The binder covered an exposed β-strand edge and the surrounding loops and helices of a PD(D/E)XK endonuclease domain-containing protein from a prokaryotic dsDNA virus, a surface rich in arginine and lysine.

Target sequence: MNQQKKSQQRLSNLKVGHAGEHFTCYTAMMQGFDAHRVSGQRMFDVIIEDLGTLYKVQVKTSRYRDSGKNLSFSLIRRSMDYQLKKSVDHQYKKRDVDLYAFVSPEYEKVAFISSQDIVNKYKINLSKEDFNKYTLKDALNNIKKTIL

Starting minibinder, 65 residues: GYTLDLEEDYDYDEDDNLQVLQLTFRLFDPDDEVLAKLTITFDFFYDENGNLVAVVIMVEFWRRQ

Co-folded model of the target and the binder:
Amino acid sequence: MNQQKKSQQRLSNLKVGHAGEHFTCYTAMMQGFDAHRVSGQRMFDVIIEDLGTLYKVQVKTSRYRDSGKNLSFSLIRRSMDYQLKKSVDHQYKKRDVDLYAFVSPEYEKVAFISSQDIVNKYKINLSKEDFNKYTLKDALNNIKKTIL
Amino acid sequence: GYTLDLEEDYDYDEDDNLQVLQLTFRLFDPDDEVLAKLTITFDFFYDENGNLVAVVIMVEFWRRQ
Repeated sequence: MNQQKKSQQRLSNLKVGHAGEHFTCYTAMMQGFDAHRVSGQRMFDVIIEDLGTLYKVQVKTSRYRDSGKNLSFSLIRRSMDYQLKKSVDHQYKKRDVDLYAFVSPEYEKVAFISSQDIVNKYKINLSKEDFNKYTLKDALNNIKKTIL
Repeated sequence: GYTLDLEEDYDYDEDDNLQVLQLTFRLFDPDDEVLAKLTITFDFFYDENGNLVAVVIMVEFWRRQ
């Protein structure tokens, strides 16, 4: 790849991630939802409001494509809790996110998927068509269908 | 209990070389509020032959006061 493209790749990964968060907010607001970046250091990066309910969103931005044109997003998370004897029911935890926003800078699109729909995955591959399929409204509707 | 979470993020270039590795550690208190966050970001640079020629490491630490 040429030198100009490599120079562009020297942008801090932190800035690329922040750009994805802003674009997620823009995308949601253009669809009529309130959205805000979170300044804290929590698991979620954005809060989206719909009809008085706040949804916690984690943003993942990827520039990687495998040889088949799919964008790949890492979902690998590991946890250690010294006090696992505080057994939990299947209740939602405060730190859990409600949905993921997968951002493609190249396609200039965001795919929204509820966290419950990608349980136990450590990676998700999204085609260009998937970015038209996984809408914010559908993701929110899927969350609302969940029996809590 | 206190919980330590680790999030791993991999980003590859179009030649399947690892371009970015980001490790995010979060320490949560018993109320699931974050006490500290450590982010380590590795940017990998390759020459035209695919040899690794540089690694840039960025470390960001945040702690609740």

All structures and outcomes here came from computer prediction, with no experiment to confirm them. Each round made substitutions in the best binder so far, called the parent.

In round 1, D9S/D32G was a weaker predicted binder than the parent. Asp9, on the binder's first strand, had formed a salt bridge with target Lys60, and loop residue Asp32 another with target Arg95. Neither serine nor glycine supplies that charge, which may be why no reliable complex emerged.

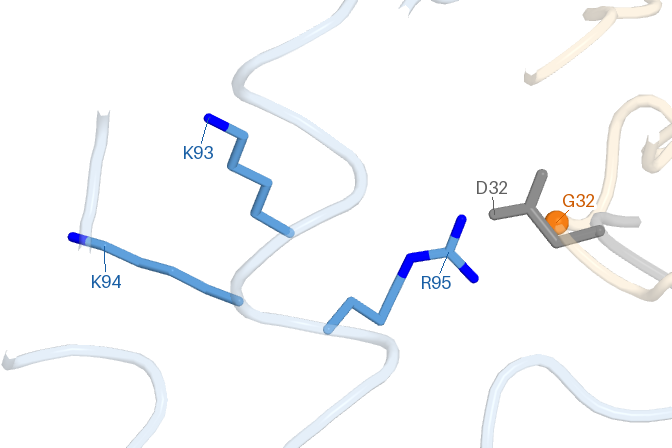
D32G near target Lys93, Lys94 and Arg95, with the old side chain gray, the new one orange and target residues blue. Here and below, any dashes link polar atoms that lie close in one sampled model; the discussion ignores those that don't recur across predictions.

In round 2, L4N/Y12V/F28E rendered the binder less potent in the prediction, with its placement uncertain. Binder Leu4 had paired through its backbone with target Met80, Tyr12 had rested on target Tyr64, and Phe28 on target Met43 and Arg95. Losing the two rings plausibly cost packing, though no substitution was isolated.

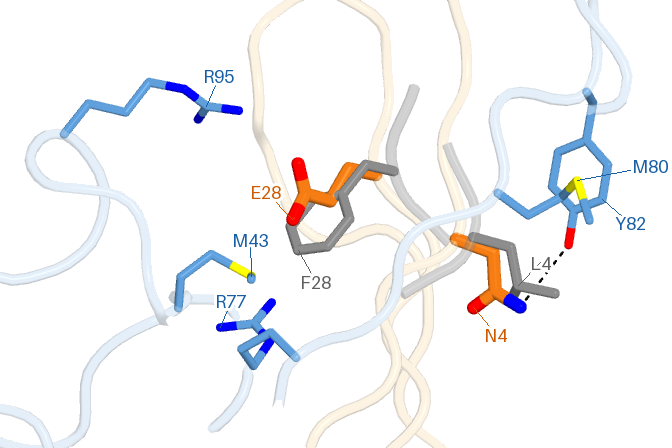
L4N and F28E near target Met43, Arg77, Met80, Tyr82 and Arg95.

In round 3, E14P/Q22R/R63P tied with the parent on predicted affinity. None of these positions had made steady contact. The new loop residue Pro14 settled against target Tyr64 to no net benefit, while binder Arg22 and Pro63 stayed unengaged.

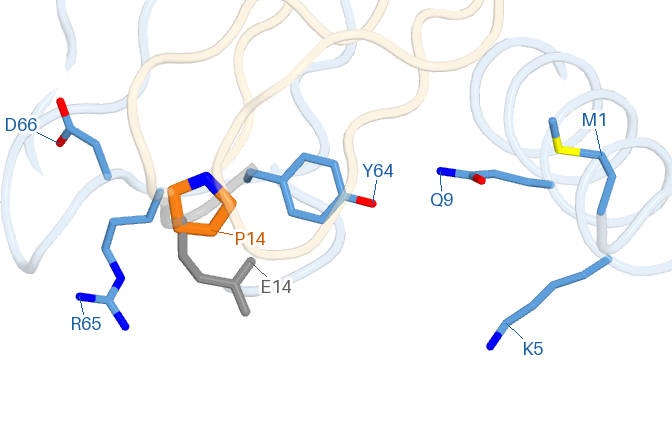
E14P near target Tyr64, Arg65 and Asp66.

With L6Y/Q19D/F28L in round 4, the binder was expected to grip worse, and it found no dependable pose. Binder Leu6 had bonded to target Arg78 through its backbone, which tyrosine could also do, and Gln19 had no regular partner. Shrinking Phe28 against target Met43 was therefore a reasonable suspect.

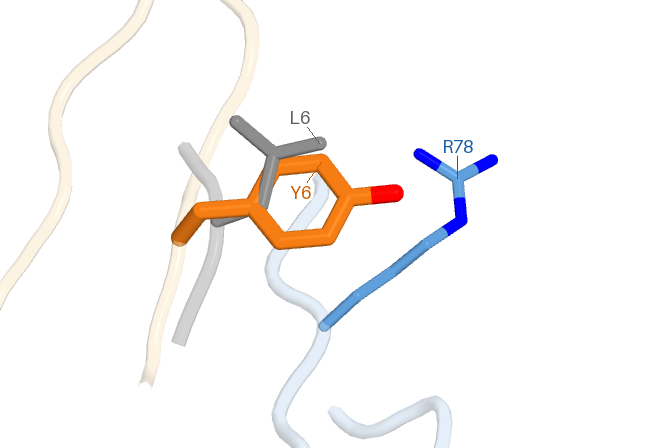
L6Y beside target Arg78.

In round 5, E14P/V59T was modelled as an equally effective binder. Pro14 again lay against target Tyr64, and position 59, on the binder's fourth strand, made no lasting contact as either valine or threonine.

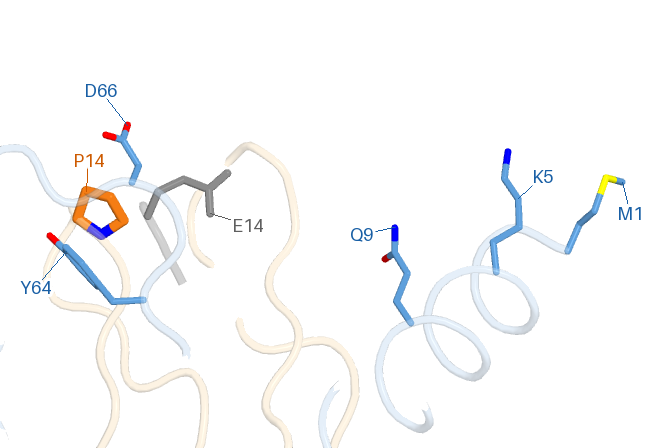
E14P with target Tyr64 and Asp66.

In round 6, R26L/E33Y/K37V lowered predicted potency and left the binding mode unresolved. Binder Arg26 had hydrogen-bonded to the backbone of target Gln41 and Arg42, Glu33 had formed salt bridges with target Arg42 and Lys94, and Lys37 had bonded to target Gln41. Greasier side chains probably suited this polar patch poorly.

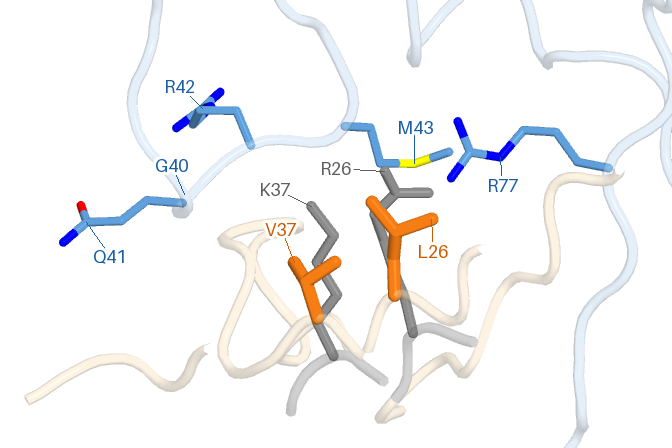
R26L and K37V near target Gln41, Arg42 and Met43.

In round 7, D16H/F28Y/E60F lost on predicted affinity, without a trustworthy pose. Binder Asp16 had only grazed target Tyr64, and Glu60 target Leu14. The added hydroxyl at position 28 may have fitted badly beside target Met43, but two acids also disappeared from the binder of a basic surface.

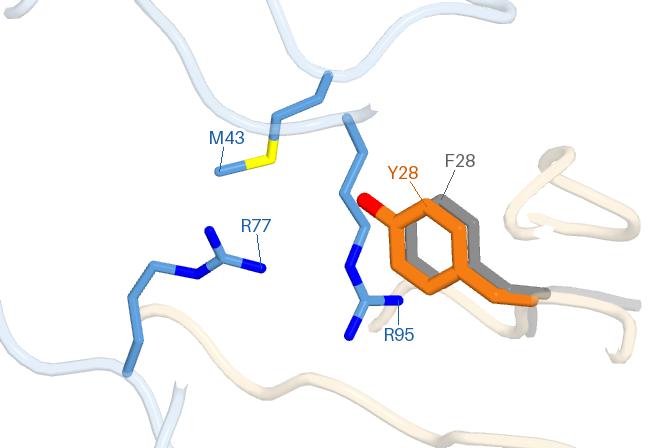
F28Y near target Met43, Arg77 and Arg95.

With E8R/E33K/M58L in round 8, the modelled grip worsened and no clear complex formed. Binder Glu8 had paired with target Arg78, and Glu33 with target Arg42 and Lys94, whereas Met58 had no steady partner. Reversing both charges likely turned attraction into repulsion.

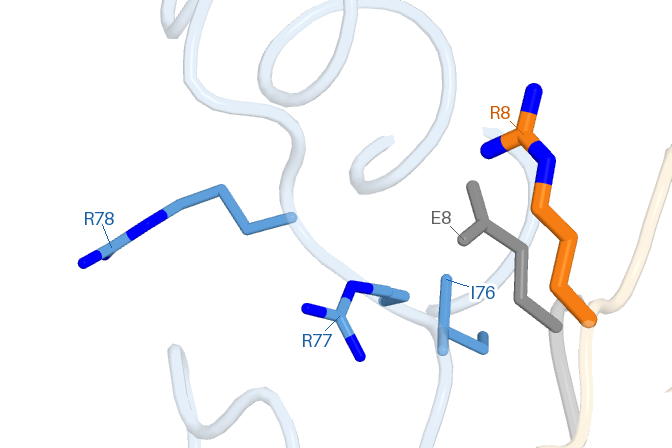
E8R near target Ile76, Arg77 and Arg78.

In round 9, E14P/R63P was predicted to bind as well as the parent. This time Pro14 merely brushed target Arg65 and Asp66, and Pro63 remained without a partner. Both binder loops seemed to tolerate proline without profiting from it.

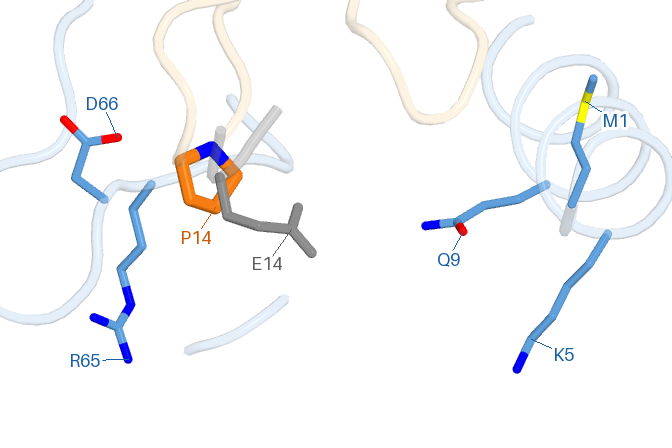
E14P near target Arg65 and Asp66.

In round 10, E14P/R26W left computed potency about the same. Tryptophan, on the binder's second strand, kept arginine's packing against target Arg42 and Met43 but gave up its hydrogen bonds, while Pro14 touched target Tyr64. Position 26 apparently did not need a positive charge.

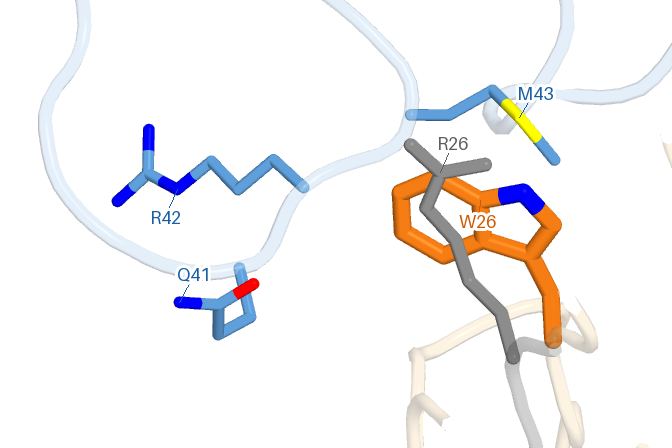
R26W near target Gln41, Arg42 and Met43.

In round 11, E7N/Y46R/W62Y lost to the parent on predicted affinity and could not be placed reliably. Binder Glu7 had reached target Gln58 and Lys60, which the shorter asparagine might miss. Trp62 had covered target Gln41 with a larger ring than tyrosine offers, and Tyr46 had made no steady contact.

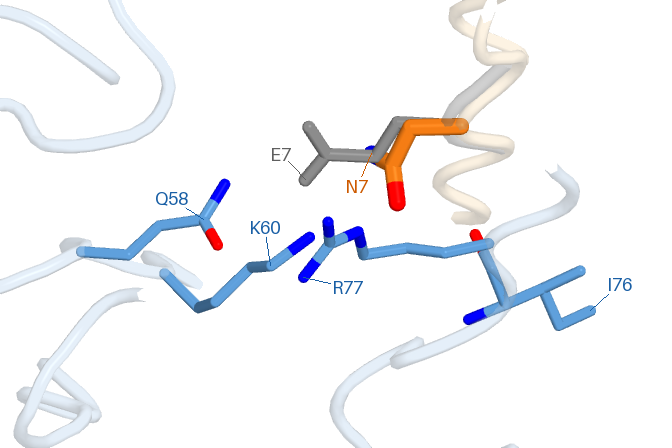
E7N, laid onto the parent's pose, near target Gln58, Lys60, Ile76 and Arg77.

With L6F/Y12F/F45L in round 12, the predicted grip was about the same. Binder Phe6 kept the backbone pairing with target Arg78, showing that an aromatic ring could fit there. Phe12 loosened from target Tyr64 and Leu45 from target Arg10, so close packing at those sites looked dispensable.

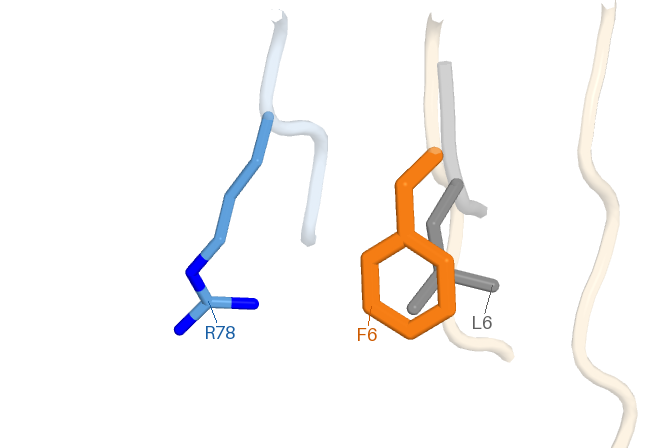
L6F beside target Arg78.

In round 13, A54D/M58D/R63P was a far stronger predicted binder and became the new parent. None of the old residues had engaged the target consistently. On the binder's fourth strand, Asp54 now formed a salt bridge with target Arg10, while Asp58 hydrogen-bonded to target Ser12 and lay against Leu14. Pro63 still had no partner and had appeared in earlier ties, so the aspartates probably supplied the gain by anchoring this polar loop, although their shares could not be separated.

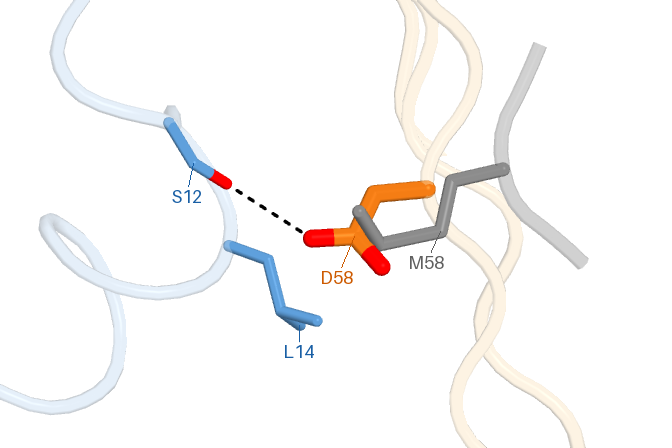
M58D near target Ser12 and Leu14.

In round 14, E33D/V59T left the binder as potent as the new parent in the prediction. Binder Asp33 made a salt bridge with target Arg42, which Glu33 now only skimmed, and Thr59 brushed target Leu14. The extra bridge brought no clear advantage, perhaps because exposed ion pairs compete with water.

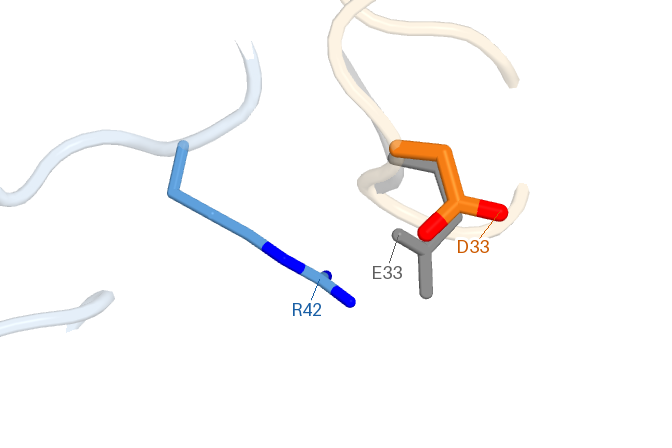
E33D beside target Arg42.

In round 15, E7Q/D9E/R26A lost heavily on predicted affinity. Binder Gln7 lacked glutamate's hydrogen bond to target Gln58, and Asp11 lost its bonds to target Ser62 and Arg63. Yet Glu9 kept the salt bridge with target Lys60, and Ala26 still touched target Met43. Lost bulk at 26 or a longer side chain at 9 may have unsettled the first strand, but the contacts did not single out a cause.

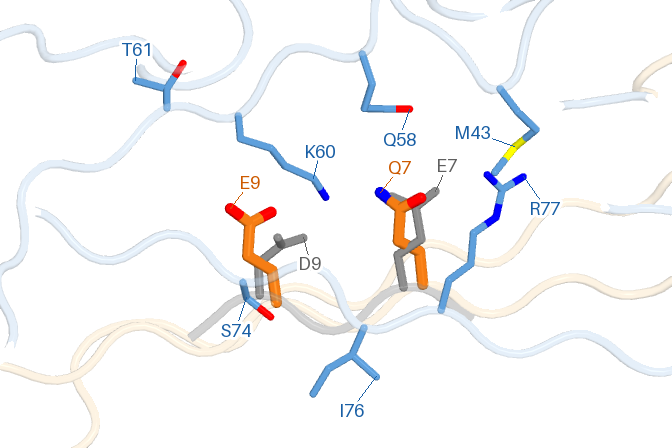
E7Q and D9E near target Gln58, Lys60, Ser74 and Arg77.

With L4I/E7F/E60L in round 16, the binder was predicted to grip far worse, with no credible pose. Binder Glu7 had hydrogen-bonded to target Gln58, and in this parent Glu60 bonded to target His18. Phenylalanine and leucine side chains can replace neither bond, a likelier explanation than the mild change at Leu4, which paired with target Met80 through its backbone.

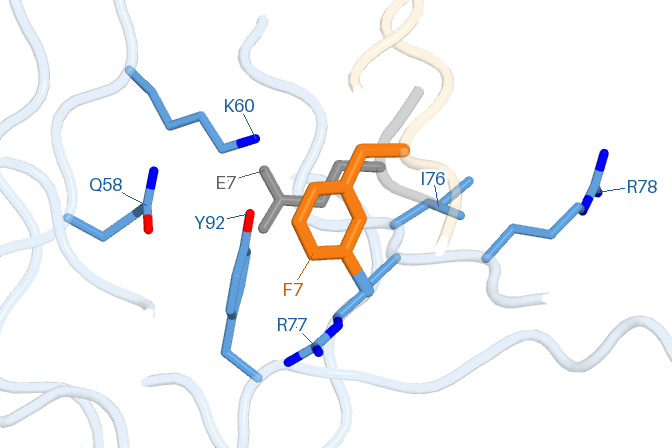
E7F near target Gln58, Lys60, Ile76 and Arg77.

In round 17, Y10N/D32A/E48M was a far weaker binder by computation. Binder Asn10 kept the backbone bond to target Ser74 but lost tyrosine's packing on target Ile76. Ala32 gave up the salt bridge with target Arg95 and the contact with Lys94, while position 48 stayed uninvolved. Either the lost ring or the lost acid could have been responsible.

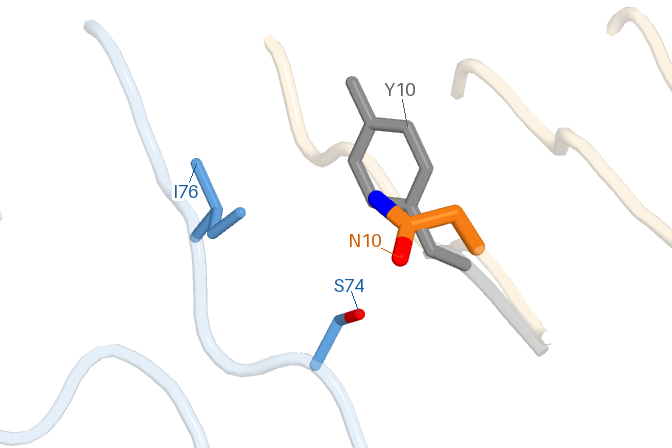
Y10N near target Ser74 and Ile76.

In round 18, E7Q/R26W made the binder more potent in the prediction and replaced the parent. Binder Gln7 retained the hydrogen bond to target Gln58. Where Arg26 had packed only on target Met43, Trp26 also lay against target Arg77 and bonded to the backbone of Arg42, and binder Lys37 gained a salt bridge with target Asp45. A broad, neutral ring plausibly suited an arginine neighbor better than another positive charge did. However, R26W had appeared in a tie and E7Q in a loss, so the benefit may have depended on their pairing or on the round 13 substitutions.

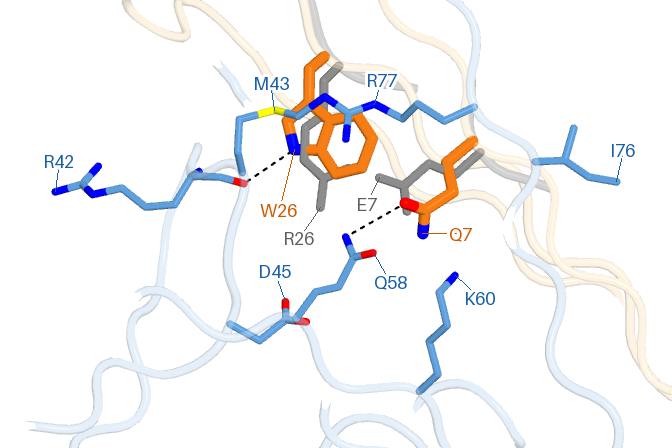
E7Q and R26W near target Arg42, Met43, Gln58 and Arg77.

The best design overall was E7Q/R26W/A54D/M58D/R63P, with a confidently modelled interface and far better predicted binding than the start.

Final sequence: GYTLDLQEDYDYDEDDNLQVLQLTFWLFDPDDEVLAKLTITFDFFYDENGNLVDVVIDVEFWPRQ

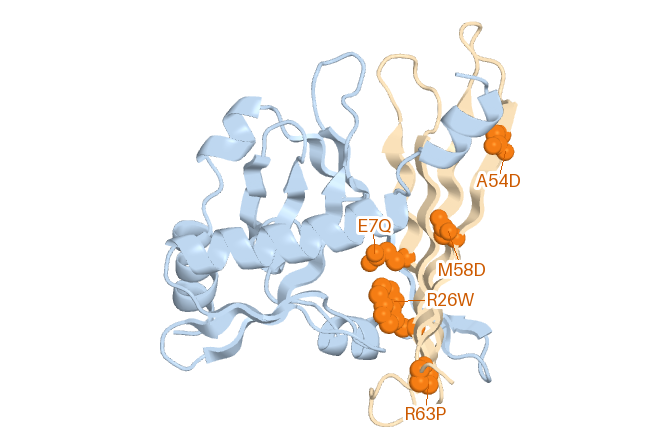
The final complex, with the target pale blue, the binder pale orange and the substituted side chains as orange spheres.

The predictions favored a binder whose first strand paired with the target backbone from Ser74 to Tyr82. Acids at binder positions 5, 8, 9 and 32 met target Arg77, Arg78, Lys60 and Arg95, and a hydrogen-bonding side chain of glutamine's length at 7 reached target Gln58. Aromatic rings at 10, 26 and 28 covered target Ile76, Arg77 and Met43. The largest predicted gain came with aspartates at 54 and 58, facing target Arg10 and Ser12, near the bond from binder Glu60 to target His18.

The predictions disfavored reversing or removing the salt-bridging acids, putting hydrophobic residues in place of hydrogen-bonding ones at 7 and 60, and using small side chains at 10 or 26. Every variant that altered Phe28 also fared worse. Because substitutions always came in groups, these patterns were firmer than the verdict on any single residue.